Side-chain swaps in a minibinder against an electron transfer flavoprotein subunit

The target is the electron transfer flavoprotein beta-subunit from the TACK group.

Target sequence: MKFVVLTKAAVPLSTAIKIDPRTGTLVREGVPLSTNQWDRDAVEFALKLRDKYGGEVIAISMAPPSGIPALESLIGMGVDKAILATDRVFAGADTWATSYVLAETIKKYVPDYTLILAGEETIDSTTAHVGAQVASHLNIPYVYYVYDAEIAGNKVRVRRFLEDEGVDEFYEMELPALISVAKGTQMPREVSLLRKLNARSNIIQATNKELGLDVECVGLKGSPTFVAAQTGATFPPRKKKIFQGEPREAVKMLVEELKKEGLL

Starting binder sequence: SEDKYASLSPEERSDLYEFGEYHTNALVSPQFLAMPNEVKKEALRLYKEQAAAIQREFPGFPFNEEDVDEYIASL

Folding the sequences together gives this model.
């Protein structure tokens, strides 16, 4: 079985704990891109499916080369392979242009996919829907808010929880299919340092030389929507205020306690 | 208890997870790998102490001490 996980490398939502291990000092700026927290839930879900049913987990991301550390961390979690779709012509993509690149990458490198997984995308946002658009490009079934799944033969039975209605729902789809994993429903496993040391050999960088996509259909040129509603590594403001003295006290106090005890 | 990490909000769990992600990125970086082995071993021991302290405060925090010890042994 082949489990494909669509992941997005972004500026971390939090700056709560950024400590240089060589000096023990806080790192204030220039932090590397990391996998979106909801996409980590989708990766954990895929890893659990692989652990139960066998096969491989393959992460696919469209990002600049600065997104490689995020993919190395996913391989450290237990992802078998990663594909970075990366080219200057992909820059400035909206969700439509992004989903086109991801769908074509899947068709080229994982044509035998069983299930595609994505992190939660809100259906009431104009900037979400990459998972749904990838499913549309591939002409496969798609379900939101999944927190559990069972595979039997050529079918997947999914469970979803509709928080607004307080009900569990069950759906059955023919494989291949795409599911969006409900946020906060998974517990992402540890990253192995030893796996991470060797992760780079399991990352394929795919440029438009390999993908062969029409440059008028990708990036900013391929984006029919407004650029101001961009997703990915463009300049979103930081949305969490963990360092404002109000945020989760345990995280800040733990860093301060470690400094006070001389462990940092 | 194991429930303390799980009882955090998803955002708070992500913040602790990102601490581990940041440090492990630094510990496999080309700059780190180029350091003398004794310097690398001390940095790995410091990370182990820090991550273990987080896990004591938040039982269930994803950290494996043996993974760090295997890295140290490989140097």
């Amino acid at each position: 079985m082949k489990f494909v996980v669509l992941t997005k490398a972004a500026v971390p939502l939090s700056t709560a704990i950024k400590i240089d291990p060589r000096t023990g000092t806080l790192v204030r700026e220039g932090v590397p891109l990391s996998t979106n927290q909801w996409d980590r839930d989708a990766v954990e879900f895929a890893l659990k499916l692989r652990d139960k049913y066998g096969g491989e987990v393959i992460a696919i991301s469209m990002a600049p080369p600065s997104g490689i550390p995020a993919l190395e961390s996913l391989i450290g979690m237990g992802v078998d392979k990663a594909i970075l779709a990366t080219d200057r012509v992909f820059a400035g993509a909206d969700t439509w242009a992004t989903s086109y690149v991801l769908a074509e990458t899947i068709k080229k490198y994982v044509p035998d996919y069983t299930l595609i997984l994505a992190g939660e995308e809100t259906i009431d946002s104009t900037t979400a829907h990459v998972g749904a658009q990838v499913a549309s490009h591939l002409n496969i079934p798609y379900v939101y808010y999944v927190y559990d799944a069972e595979i039997a033969g050529n079918k997947v039975r999914v469970r979803r929880f509709l928080e607004d209605e307080g009900v569990d729902e069950f759906y059955e789809m023919e494989l291949p299919a795409l599911i969006s994993v409900a946020k906060g429903t998974q517990m992402p496993r540890e990253v192995s340092l030893l796996r991470k040391l060797n992760a780079r050999s399991n990352i394929i960088q795919a440029t438009n030389k390999e993908l062969g996509l029409d440059v008028e259909c990708v990036g900013l040129k391929g984006s029919p929507t407004f650029v101001a509603a961009q997703t990915g590594a463009t300049f979103p403001p930081r949305k969490k205020k963990i360092f404002q003295g109000e945020p989760r006290e345990a995280v800040k106090m733990l860093v301060e306690e470690l400094k006070k005890e001389g462990l940092l | 208890s194991e429930d303390k990490y799980a009882s955090l909000s998803p955002e708070e769990r992500s913040d602790l997870y990102e601490f581990g992600e940041y440090h492990t990125n630094a510990l496999v970086s080309p700059q780190f790998l180029a350091m003398p082995n004794e310097v690398k071993k001390e940095a790995l021991r410091l990370y182990k102490e820090q991550a273990a302290a987080i896990q004591r405060e938040f039982p269930g925090f994803p950290f494996n001490e043996e993974d760090v010890d295997e890295y140290i042994a490989s140097l």

Every structure and binding effect here is a model's prediction, not an experimental finding.

The binder with D15V, in its second helix, is predicted to bind more avidly than the starting design. The aspartate rests against target S14, whereas the valine packs on target R248 and V251, and binder E18 gains a hydrogen bond to the backbone of target L13. A small hydrophobic group probably suits V251 and the aliphatic stem of R248 better than a carboxylate does. This variant becomes the incumbent.

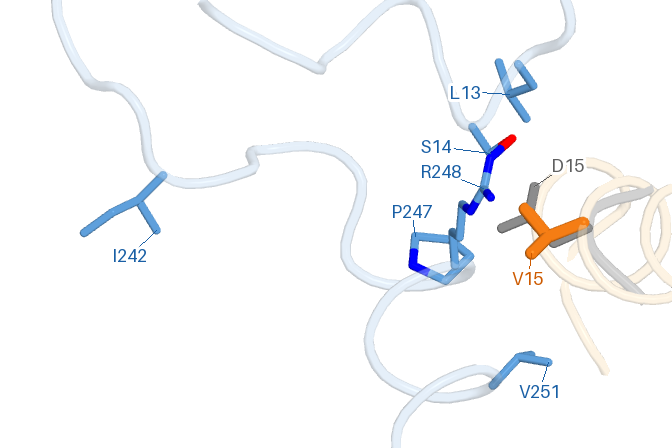
D15V, with the old side chain gray, the new one orange, and target residues including S14, R248 and V251 blue. Here and below, any dashes link polar atoms that lie close in one sampled model; the description keeps to bonds found in a majority of the models.

The E70R variant is expected to bind about as tightly as the incumbent. Glutamate and arginine at this fifth-helix position both lean on target L194, so the contact seems indifferent to charge. The incumbent stays.

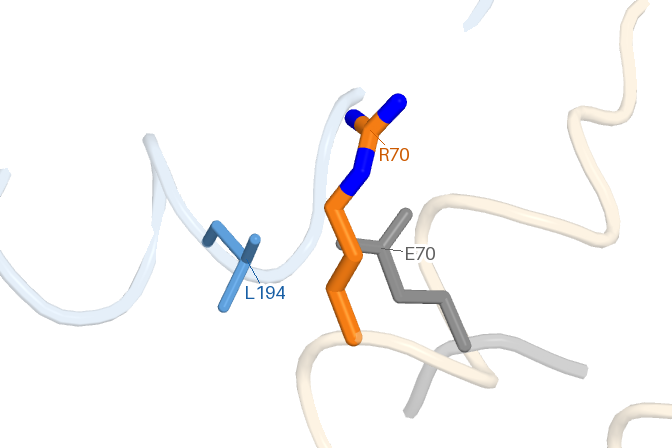
E70R beside target L194.

With R13Y, the predicted complex weakens greatly. In the second helix, the arginine lies against target M187. Tyrosine keeps that contact and adds packing and a backbone hydrogen bond at target P188, but the binder shifts and its V15 leaves target V251. The rigid ring may fit only at the expense of contacts elsewhere, and the swap is dropped.

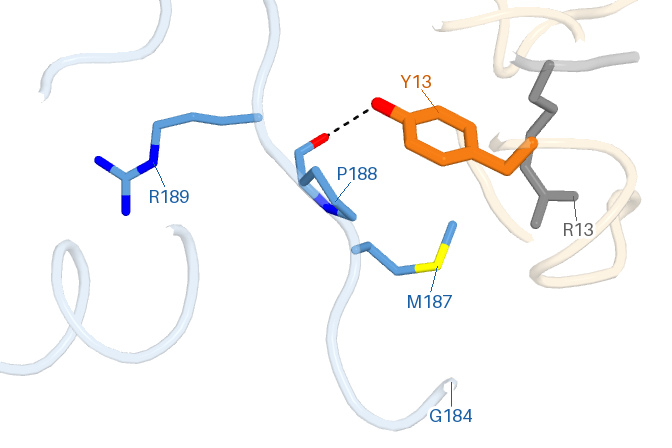
R13Y with target G184, M187, P188 and R189.

The binder with E70D is predicted to bind about as avidly as the incumbent, which stays. The shorter aspartate only grazes target L194. Since neither shortening the side chain nor reversing its charge matters much, position 70 probably contributes little.

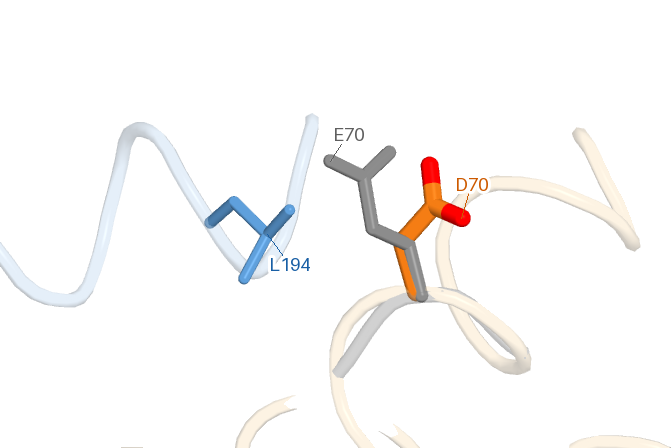
E70D beside target L194, with the old binder laid onto the new pose.

The L27R variant is computed to bind about as tightly as the incumbent. This second-helix leucine only brushes target L193, and the arginine instead hydrogen-bonds to the backbone of target P21. Contacts around target L254 also reshuffle, with no clear net benefit, so leucine is retained.

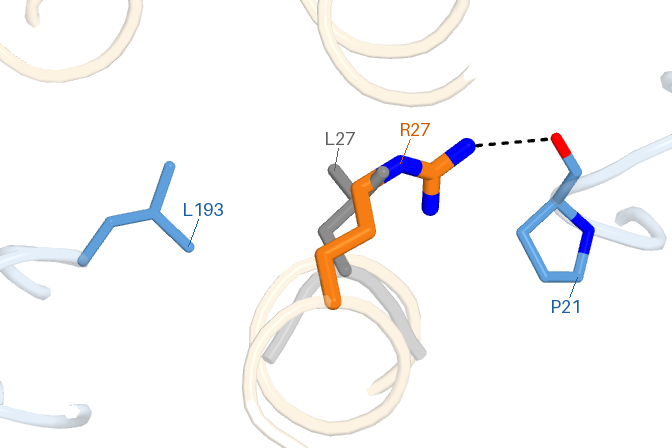
L27R with target P21 and L193.

Owing to Y17A, the modelled complex weakens. From the second helix, the tyrosine packs against target R40, P188 and V191 and hydrogen-bonds to the backbone of R189. Alanine makes no lasting contact, and the binder shifts. The site appears to reward a large ring with a polar tip, and the tyrosine stays.

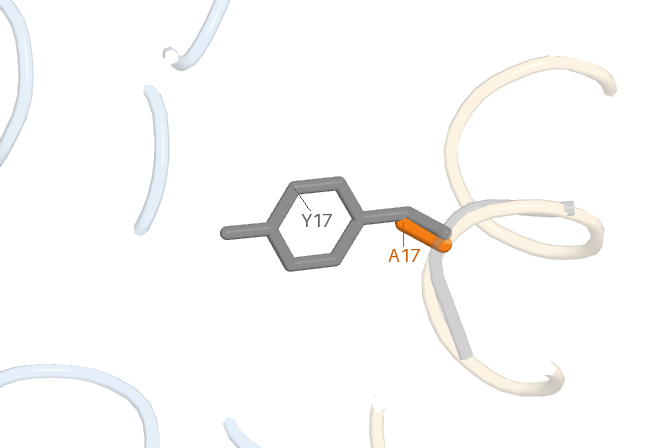
Y17A, with the old binder laid onto the new pose and no target residue close enough to draw.

The binder with S14E+Y17D is predicted to bind far less avidly than the incumbent. Binder S14, also in the second helix, hydrogen-bonds to target Q37 and R40, while the glutamate salt-bridges to R40 and packs on L13. Aspartate at 17, like alanine, keeps none of the tyrosine's contacts. That loss plausibly contributes, but neither swap is tested alone, so the damage cannot be apportioned. Both are discarded.

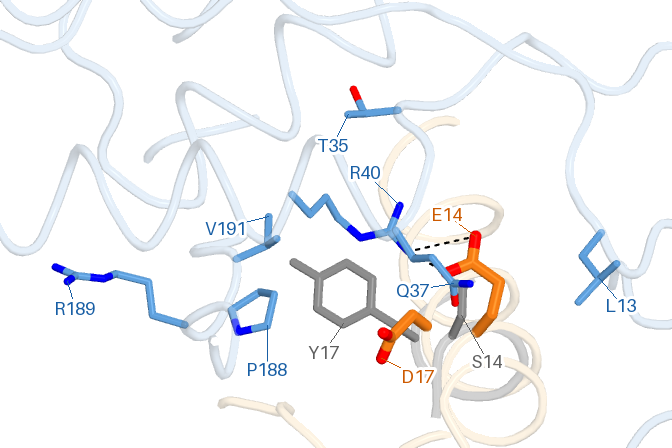
S14E+Y17D with target residues including L13, Q37, R40, P188 and R189.

The D67N variant is expected to bind more tightly than the incumbent. In the fifth helix, the aspartate packs on target S192 and L193, hydrogen-bonding to S192 and the L193 backbone. As the pose adjusts, asparagine keeps the packing and the backbone bond, and trades the S192 bond for bonds to target E190 and the V191 backbone. The likely reason is that an amide can donate as well as accept hydrogen bonds, and brings no negative charge near E190. The binder with D15V+D67N is now the incumbent.

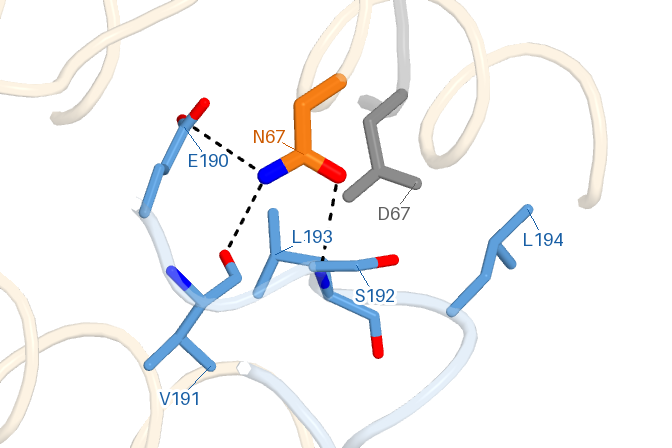
D67N with target E190, V191, S192, L193 and L194.

With F58M, the predicted complex weakens sharply. This loop phenylalanine packs on L264 at the target's C-terminal end, where methionine finds no stable contact. The binder moves, and its Y71 loses target L194 and L197. The ring may help hold the binder's orientation in a way a flexible chain cannot, and it is kept.

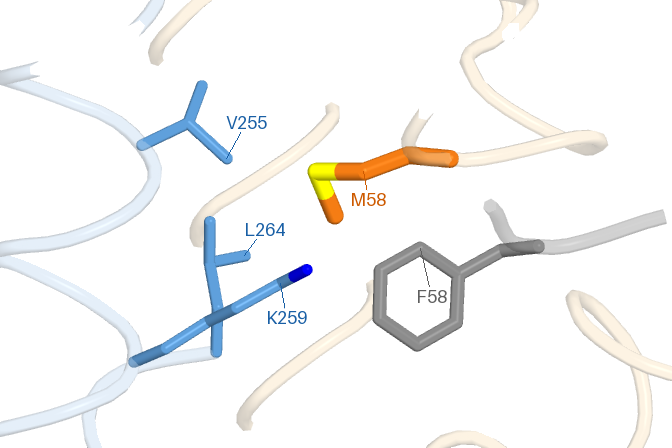
F58M with target V255, K259 and L264.

The binder with L46F is predicted to bind far less avidly than the incumbent. The leucine, in the fourth helix, scarcely reaches target R248, and with phenylalanine the model cannot place the binder reliably. So faint a contact does not explain the result, though the larger ring might disturb the binder's own packing. The swap is dropped.

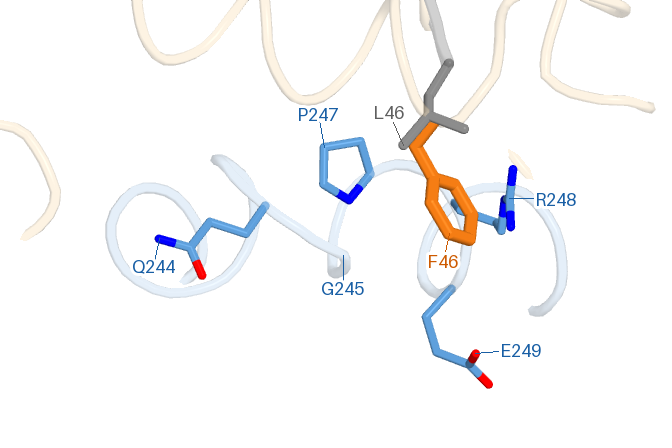
L46F near target P247, R248 and E249, with the variant laid onto the earlier design's pose.

The F32S variant is computed to bind far less tightly than the incumbent. This third-helix phenylalanine has no persistent contact with the target, yet serine leaves the binding pose uncertain. The contacts offer no explanation; perhaps the ring supports the binder's fold. The incumbent stands.

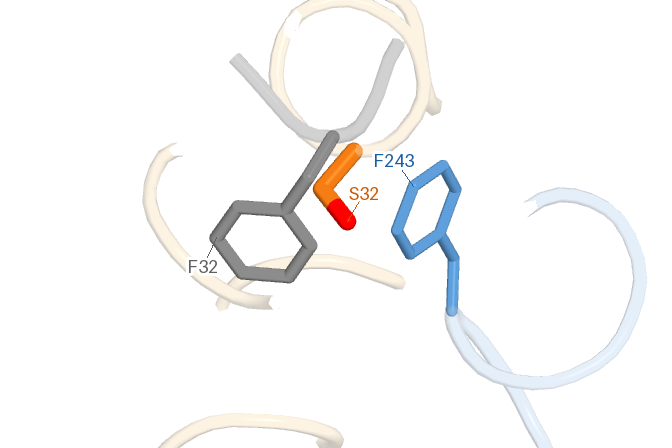
F32S near target F243, with the variant laid onto the earlier design's pose.

Owing to P62K, the modelled complex weakens severely. The loop proline packs on target E190, which lysine hardly reaches despite its complementary charge. The binder shifts, and its P10, E11 and Y17 lose target G184, W38 and P188, respectively. Proline's rigidity probably shapes this loop, and it stays.

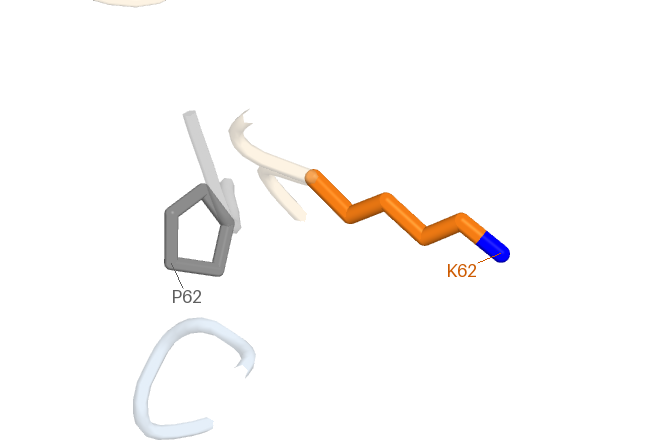
P62K, with the old binder laid onto the new pose and no target residue close enough to draw.

The binder with L33F is predicted to bind less avidly than the incumbent. Both side chains reach from the third helix to target L197, but with phenylalanine the pose changes, and binder N67 loses its packing on target S192 and its bond to the V191 backbone. The extra bulk seems to displace the binder, so leucine remains.

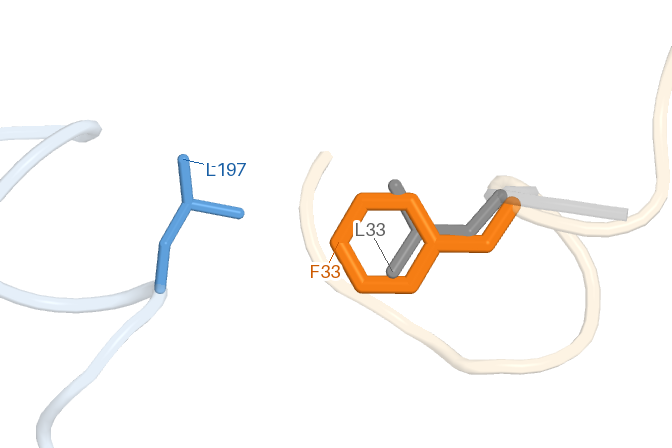
L33F beside target L197, with the old binder laid onto the new pose.

The N67L variant is expected to bind less tightly than the incumbent. Leucine still packs on target E190 and S192, but it loses L193 and cannot make the amide's hydrogen bonds, and the binder shifts. Together with the aspartate result, this suggests that the site favors a polar but neutral group. Asparagine is kept.

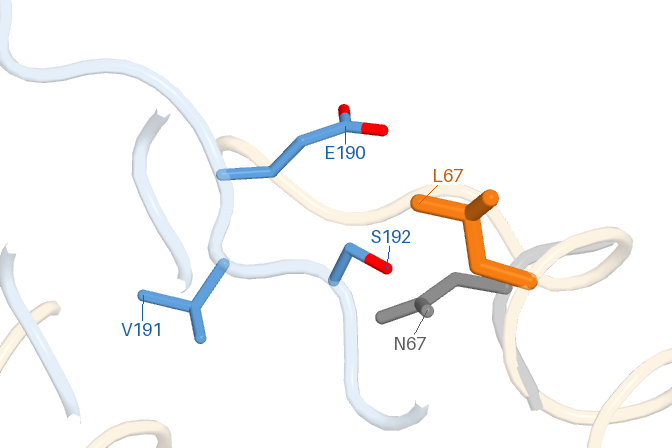
N67L with target E190, V191 and S192, with the old binder laid onto the new pose.

With H23K+N64S, the predicted complex strengthens. In the second helix, histidine packs on target V251, whereas lysine has no regular partner. At loop position 64, serine preserves the backbone hydrogen bond to target E190 and adds another through its side chain. That bond is a plausible contributor, but the pose also moves and the swaps arrive together, so neither can take the credit. Both are carried forward.

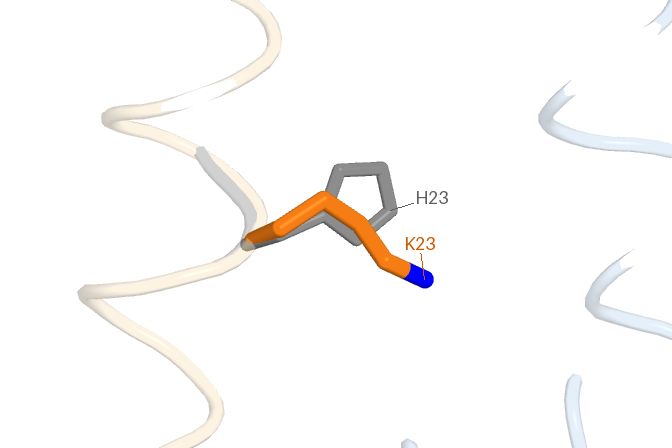
H23K, with the old binder laid onto the new pose and no target residue close enough to draw.

The best design overall therefore carries D15V+H23K+N64S+D67N. It is predicted to bind far better than the starting design, with a confidently modelled interface.

Final binder sequence: SEDKYASLSPEERSVLYEFGEYKTNALVSPQFLAMPNEVKKEALRLYKEQAAAIQREFPGFPFSEENVDEYIASL

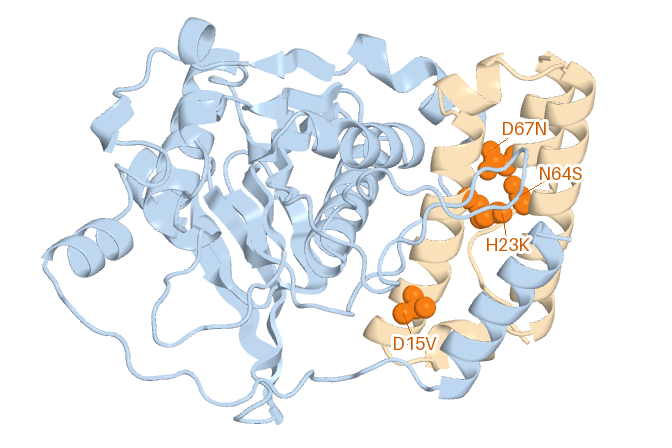
The whole final complex, with the target pale blue, the binder pale orange, and side chains that differ from the start as orange spheres.

The predictions favor a binder that lays its second helix along the target and meets the target's E190 to L193 segment with hydrogen bonds. On that helix, they prefer tyrosine at 17, against target R40, P188 and R189, and flexible arginine at 13, against M187. Position 15 does better with valine than aspartate, although its partner changes to target L13 in the final pose. Binder E18 and E21 salt-bridge to target R40, and binder T24 and N25 hydrogen-bond to target K196, but these positions are untested.

Around target E190, the models favor a neutral amide at binder position 67 and proline at 62, with serine at 64 supported only alongside lysine at 23. Target L193, L194 and L197 take hydrophobic partners, including binder Y71, V28 and L33, while binder F58 ends up against target L254. Positions 27 and 70 tolerate the swaps tried. The predictions argue against bulkier rings at 13, 33 and 46, against removing the rings at 17, 32 and 58, and against an acid or a purely hydrophobic side chain at 67. Binder F32 and L46 appear to matter even though they make little or no contact with the target.